# Side-chain replacements in a nanobody against a DUF1659 protein

The target is a DUF1659 domain-containing protein from Anaerovibrio lipolyticus, or possibly one domain of it.

Target sequence: MVNRTVVSSALKFGFETEEEKNGQPVIETKTISNMNGLASDEDFQAVAGEIAPLYNKIPDIVYRVDTVALEAA

Starting nanobody (VHH), 122 residues: QVQLVESGGGSAQPGGSLRLSCAVSGSILRVEFLGWFRQAPGKQRELVARIINATGSTNYADSVKGRFTISRDNGWNTVYLQSNSLKPEDSAVYYCNVIGTDEEEGIRVSYWGQGTQVTVSS

Predicted complex (target, then binder):
Amino acid sequence: MVNRTVVSSALKFGFETEEEKNGQPVIETKTISNMNGLASDEDFQAVAGEIAPLYNKIPDIVYRVDTVALEAA
Amino acid sequence: QVQLVESGGGSAQPGGSLRLSCAVSGSILRVEFLGWFRQAPGKQRELVARIINATGSTNYADSVKGRFTISRDNGWNTVYLQSNSLKPEDSAVYYCNVIGTDEEEGIRVSYWGQGTQVTVSS
């Protein structure tokens, strides 16, 4: 049996930028660290909706990033 | 060099169907998302459907749920959009999109095709 523990969580936004590689937009990411790893994905999305307007852009991607420790039982 | 080429667009009657295809060529290191977007004249480009490459999980805009189905063949080499029960409001240029990591520089890139027109009679 393997135990899983979320040891950190973050909210990350992906934005297309004006920088291009071979005519295709480069994606820049912005990370909000120290999110509550026990919070629901719905809560993460709600926080994203409150924060995203501060970047004056609609993010192309919203990620939840969890770091999970694995431990044999 | 990465290229995305859409096909399968055209004219349809209300209630009709079209199947869009996107051929993806070239090397992308870590493909994250495969998707279809659309843009009608005077409107912003909007997400229609997306697949998470790693899991195969799908997401759809509310306006197309139950009518459109995104799928893929050979991982990410071909992406499809089966568009059923078409409405005049679905008329737009449809774009294939892949988000992944560029092989040359290892940076995250949003890859777009040139688009295919879908026109549904009003």

The site comprises target strand residues E16, I27, T29, D60, I61 and Y63 and loop residues K21, Q24, P25 and V26. The binder's CDR3 loop makes backbone hydrogen bonds to target P25 and I27 and brings acidic side chains to K21, while CDR1 meets I61 and Y63. Numbering is sequential along each chain and follows no antibody scheme.

All structures and binding outcomes here are computed rather than measured. Each candidate is made from, and compared with, the parent sequence, meaning the best design so far.

## E32I + S110W

Binder E32, in CDR1, hydrogen-bonds to target Y63. Binder S110, in CDR3, hydrogen-bonds to target E16 and the P25 backbone and touches I27. Computed against the parent sequence, the pair is strongly negative for binding.

No reliable bound arrangement emerges. Tryptophan may be too large for the serine's place, though either replacement could be responsible.

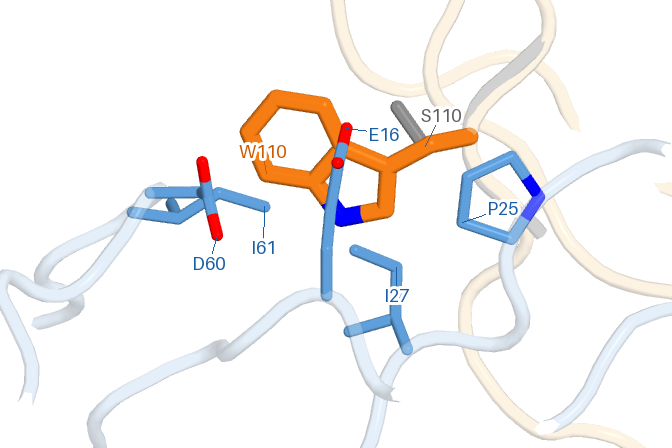
S110W is laid onto the parent's pose, with the old side chain gray, the new one orange and target E16, P25, I27, D60 and I61 blue. Each close-up shows one of several predicted models, with close polar atoms joined by dashes; only those that persist from model to model count as bonds in the text.

## R108K + Y111R

In CDR3, R108 lies against target I27, pairs with its backbone and hydrogen-bonds to Y63, while binder Y111 touches target Q24. The model says these replacements likely diminish binding greatly.

The binder's placement becomes uncertain. Lysine keeps a positive charge that may sit near target K12, with less reach toward Y63, and Q24 loses an aromatic neighbor.

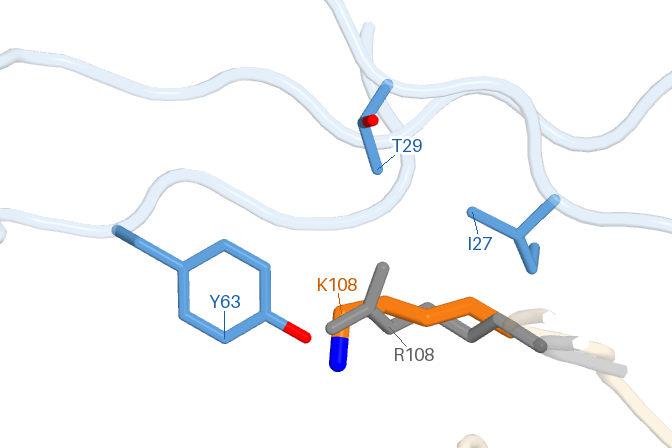
R108K is shown with target I27, T29 and Y63.

## E32D + V109I + S110K

Binder E32 contacts target Y63, V109 in CDR3 touches Q24, and S110 bonds to E16. Introduced together, the replacements are predicted to impair binding severely.

The new contacts cannot be read. Lysine could in principle pair with target E16, but may be too long here.

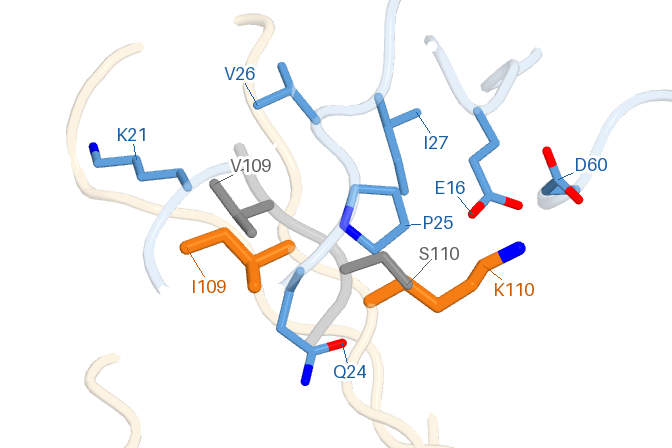
S110K and V109I appear with target residues including E16, Q24 and I27.

## D102W + S110F

Binder D102, in CDR3, forms a salt bridge with target K21, and S110 sits against E16 and I27. As modeled, this candidate appears to weaken binding greatly.

It finds no convincing pose, plausibly because both replacements trade a small polar partner for a bulky ring.

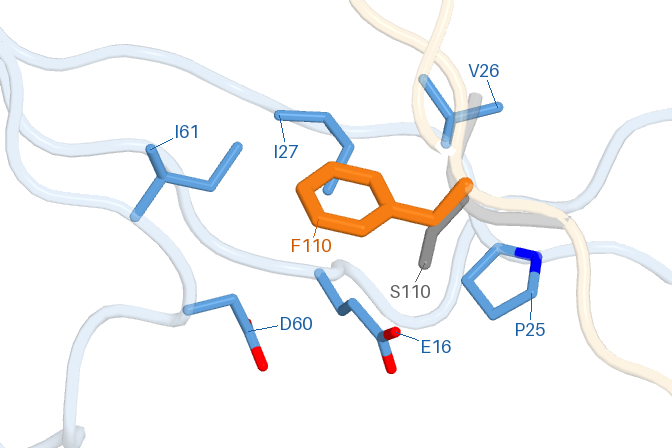
S110F is overlaid on the parent's pose near target E16, P25 and I27.

## E32D + E103A

Binder E32 bonds to and rests on target Y63, whereas E103, in CDR3, has no lasting contact. The computed result is strongly negative for binding.

The complex is too uncertain for contacts to explain the loss.

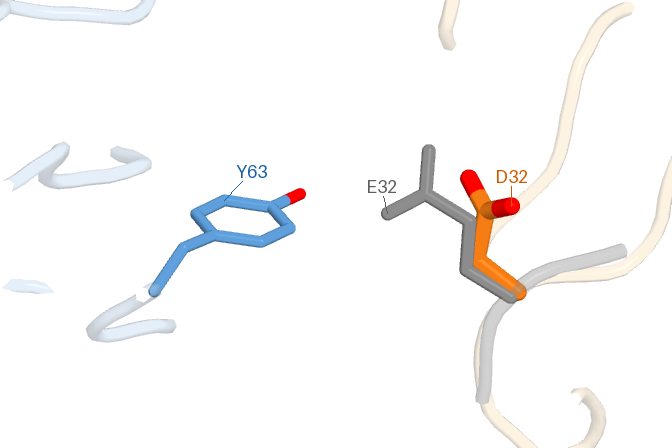
E32D is laid onto the parent's pose beside target Y63.

## E32T + E104H

Binder E32 meets target Y63, and E104, in CDR3, forms a salt bridge with K21. According to the model, binding likely falls sharply.

No dependable pose results. Threonine may not reach Y63, and a mostly neutral histidine would be a poor charge partner for K21.

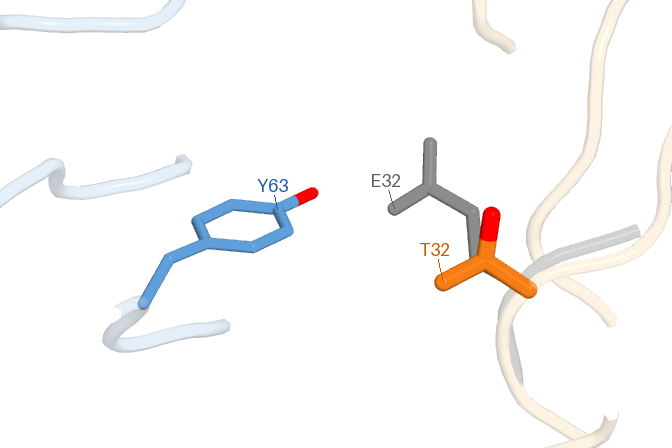
E32T is overlaid on the parent's pose beside target Y63.

## E105D + R108L

Binder E105, in CDR3, forms a salt bridge with target K21. Binder R108 contacts target I27 and Y63 and lies near the like charge of K12. In this binder, the pair is predicted to improve binding, and both replacements enter the parent sequence.

D105 keeps the salt bridge. L108 keeps the backbone bond and packing with I27, shedding both the Y63 hydrogen bond and the charge near K12. Binder I99 now also touches target I27, and binder I107 touches K21. Relief of repulsion and a nonpolar match for I27 may explain the gain, but neither replacement is tested alone.

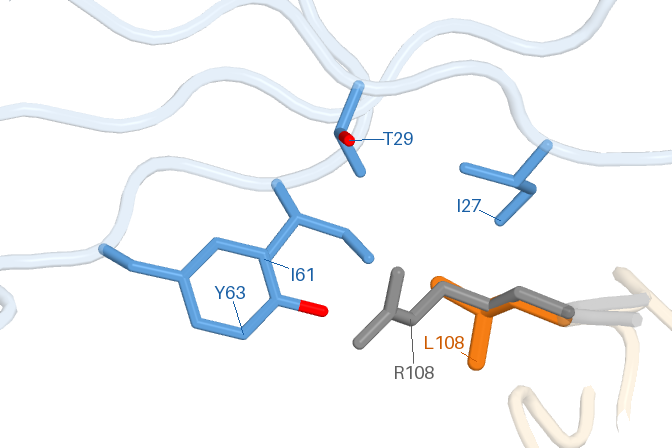
R108L is shown with target I27, T29, I61 and Y63.

## I99F + I107P + L108R

In CDR3, I99 touches target I27 and I61, I107 touches K21 and V26, and L108 lies along I27. The modeled candidate appears to impair binding severely.

Its position on the target is unresolved. Phenylalanine may crowd the interface, proline may distort the neighboring backbone pairing, and arginine restores a positive charge.

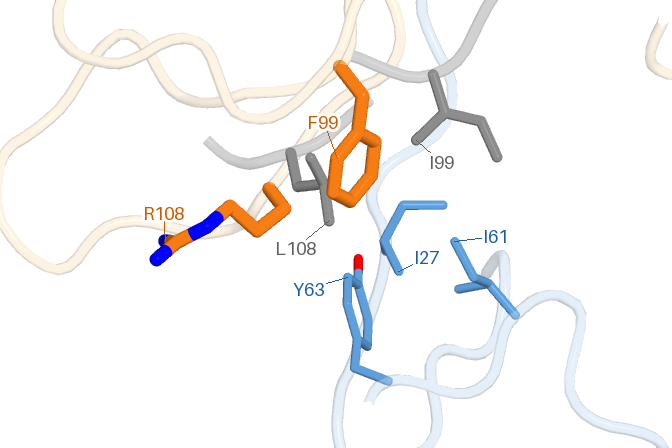
L108R and I99F appear with target I27, I61 and Y63.

## T101I + D105E + I107L

In CDR3, T101 has no persistent contact, D105 pairs with target K21, and I107 rests against K21 and V26. Against the parent sequence, the computed effect on binding is strongly negative.

I101 makes no regular contact either. E105 retains the salt bridge and L107 still touches V26, but neither packs against K21. This suggests that fit around the lysine matters alongside charge.

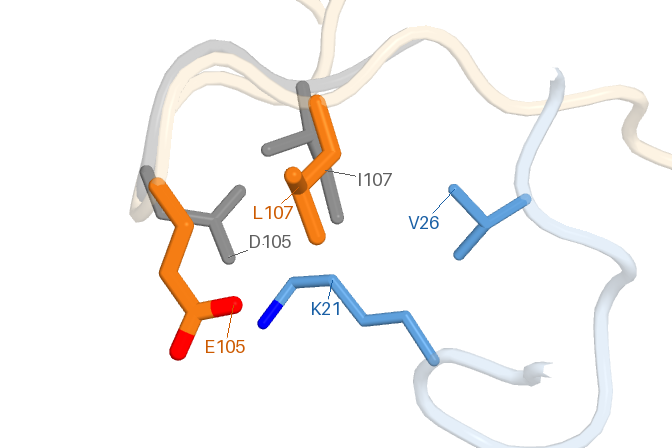
I107L and D105E are shown with target K21 and V26.

## E32D + F33Q + E103A

In CDR1, E32 bonds to target Y63 and F33 rests on I61, while binder E103 has no stable partner. The model indicates that these replacements likely enhance binding, and all three are carried forward.

D32 keeps the Y63 contacts, and A103 remains unengaged. Q33 still touches I61 and adds a hydrogen bond to the backbone of target D60, a residue that binder I99 now touches too. The glutamine amide, a donor that phenylalanine lacks, is a plausible contributor. E32D + E103A fared badly earlier, but in a different parent, so F33Q is not isolated.

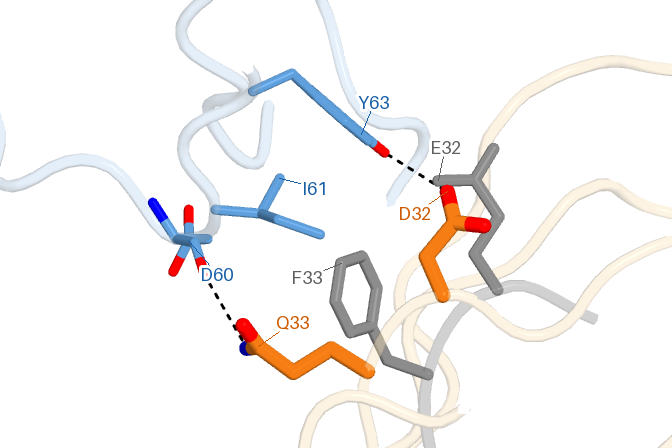
E32D and F33Q appear with target D60, I61 and Y63.

## I99P + V109I + S110Q

Binder I99 contacts target I27, D60 and I61, V109 meets Q24, and S110 bonds to E16. Once introduced, the replacements are expected to impair binding greatly.

No trustworthy pose is found. Proline may disturb the base of CDR3, and glutamine, like every replacement tried at 110, is larger than serine.

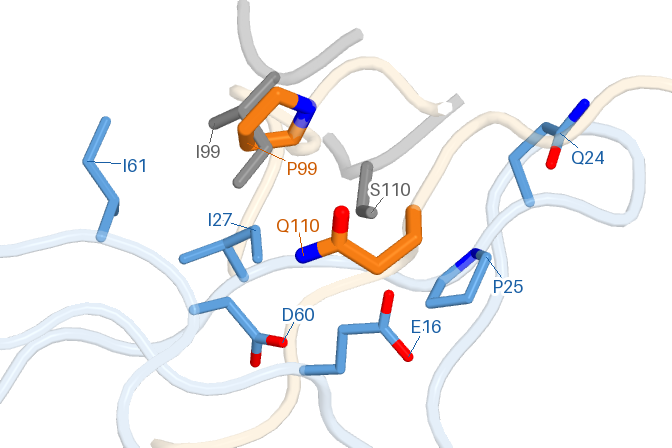
S110Q and I99P are laid onto the parent's pose near target E16, I27, D60 and I61.

## Q33G + D105Y + L108D

Binder Q33 bonds to the target's D60 backbone, D105 pairs with K21, and L108 lies against I27. In the model, this combination appears to weaken binding drastically.

The bound geometry is unclear, but removing an amide, an acid and a nonpolar side chain probably costs contacts across the site.

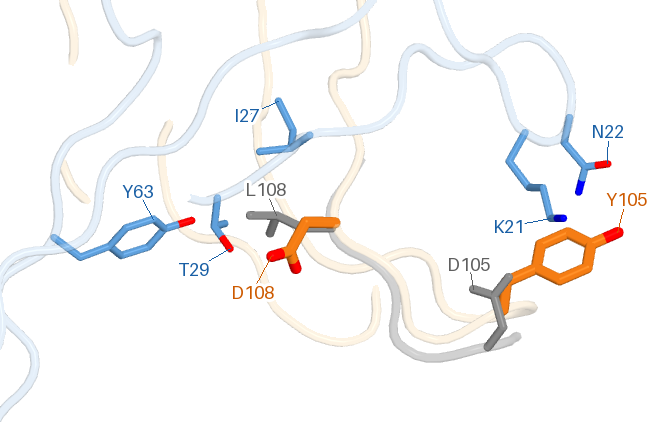
L108D and D105Y are shown with target residues including K21, I27 and Y63.

## D32E + Q33F

Binder D32 contacts target Y63, and Q33 contacts D60 and I61. Restoring the starting residues is computed to be negative for binding.

E32 bonds to Y63 without packing against it. F33 touches I61 but loses the D60 bond. Binder R50, in CDR2, bonds to that backbone instead, and I99 loses touch with D60. Since A103 stays, this comparison supports D32 and Q33 as a pair.

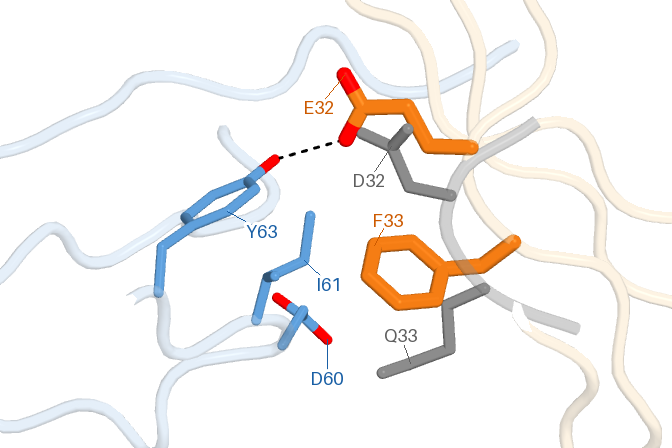
D32E and Q33F appear with target D60, I61 and Y63.

## Q33Y + I107Q

Binder Q33 engages target D60 and I61, and I107 touches K21 and V26. By the model's account, the pair likely diminishes binding.

Y33 rests on I61 and Y63, leaving the D60 backbone to binder R50, and Q107 touches only V26. Binder D32 and I99 lose their packing against Y63 and D60, respectively. The added ring contact apparently does not repay these losses.

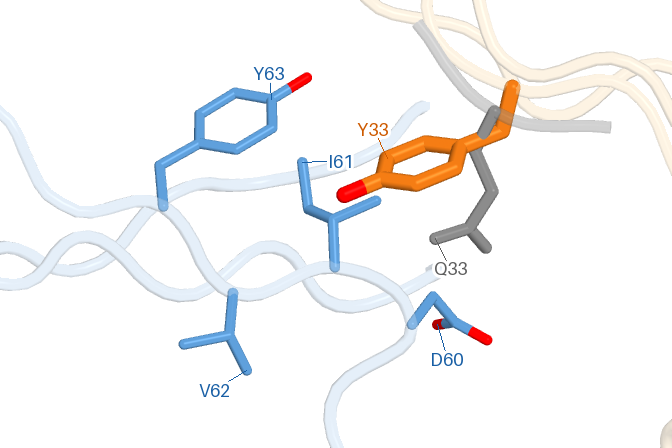
Q33Y is shown with target D60, I61, V62 and Y63.

## E104W + D105F + Y111N

Binder E104 and D105 form salt bridges with target K21, and Y111 leans on Q24. Placed in this binder, the replacements are predicted to impair binding severely.

W104 finds no steady partner, F105 only packs against K21, and N111 scarcely reaches Q24. Binder D102 also releases K21, so the loss of charge pairing is a likely cause.

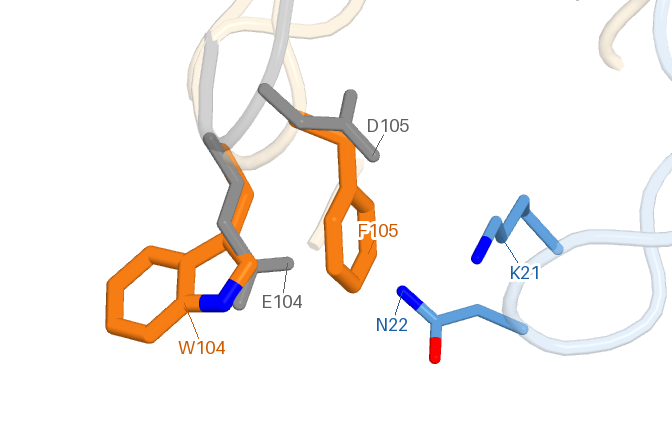
D105F and E104W appear with target K21 and N22.

## Q33N + L108F

Binder Q33 bonds to the target's D60 backbone, and L108 lies along I27. When modeled, this pair appears to impair binding.

N33 touches I61 but seems too short for the D60 bond. F108 keeps the I27 contacts and spreads onto target T29, I61 and Y63, while binder I107 loses K21. A broader footprint at one position need not mean a better interface.

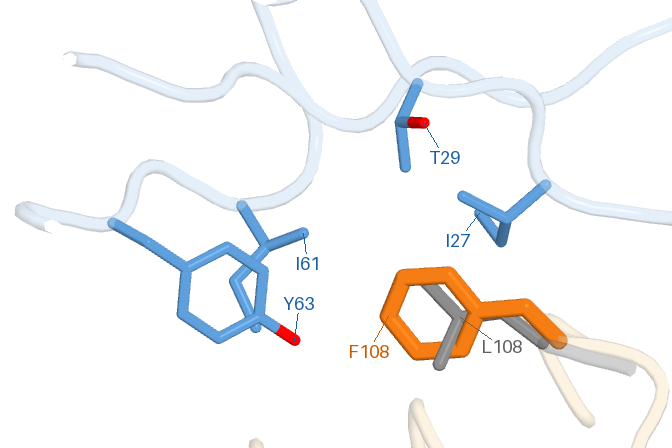
L108F is shown with target I27, T29, I61 and Y63.

## What this target wants from a binder

The best design carries E32D + F33Q + E103A + E105D + R108L. It is predicted to bind far better than the start, with moderate confidence in the modeled interface.

Final sequence: QVQLVESGGGSAQPGGSLRLSCAVSGSILRVDQLGWFRQAPGKQRELVARIINATGSTNYADSVKGRFTISRDNGWNTVYLQSNSLKPEDSAVYYCNVIGTDAEDGILVSYWGQGTQVTVSS

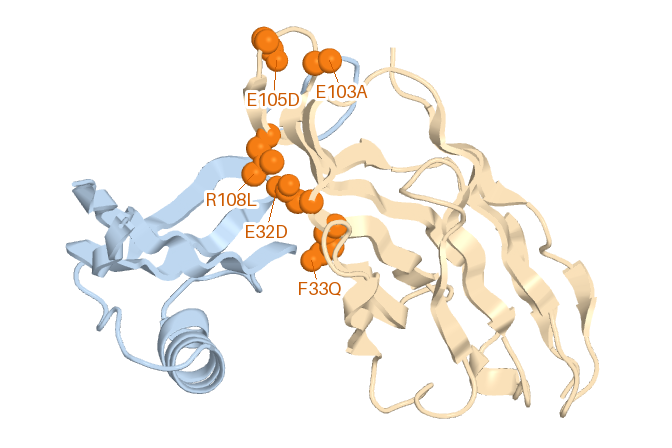
The final complex shows the target in pale blue, the binder in pale orange and the side chains that differ from the start as orange spheres.

Every candidate combines replacements, so preferences at single positions are inferences. The predictions favor a CDR3 that pairs with the target backbone at I27 and P25, with a medium-sized nonpolar leucine at 108 and a small serine at 110 bonding to target E16. Binder I99 covers target I27, D60 and I61, and binder V109 and Y111 meet Q24. Framework W112, never varied, engages target E16, Q24 and P25.

Around target K21, they favor acids at binder 102, 104 and 105, with I107 packed alongside. In CDR1, they favor D32 against target Y63 together with Q33, which reaches the D60 backbone.

The predictions argue against larger residues at 110, charge at 108, proline at 99 or 107, aromatic or shorter residues at 33, and rings in place of the acids facing K21.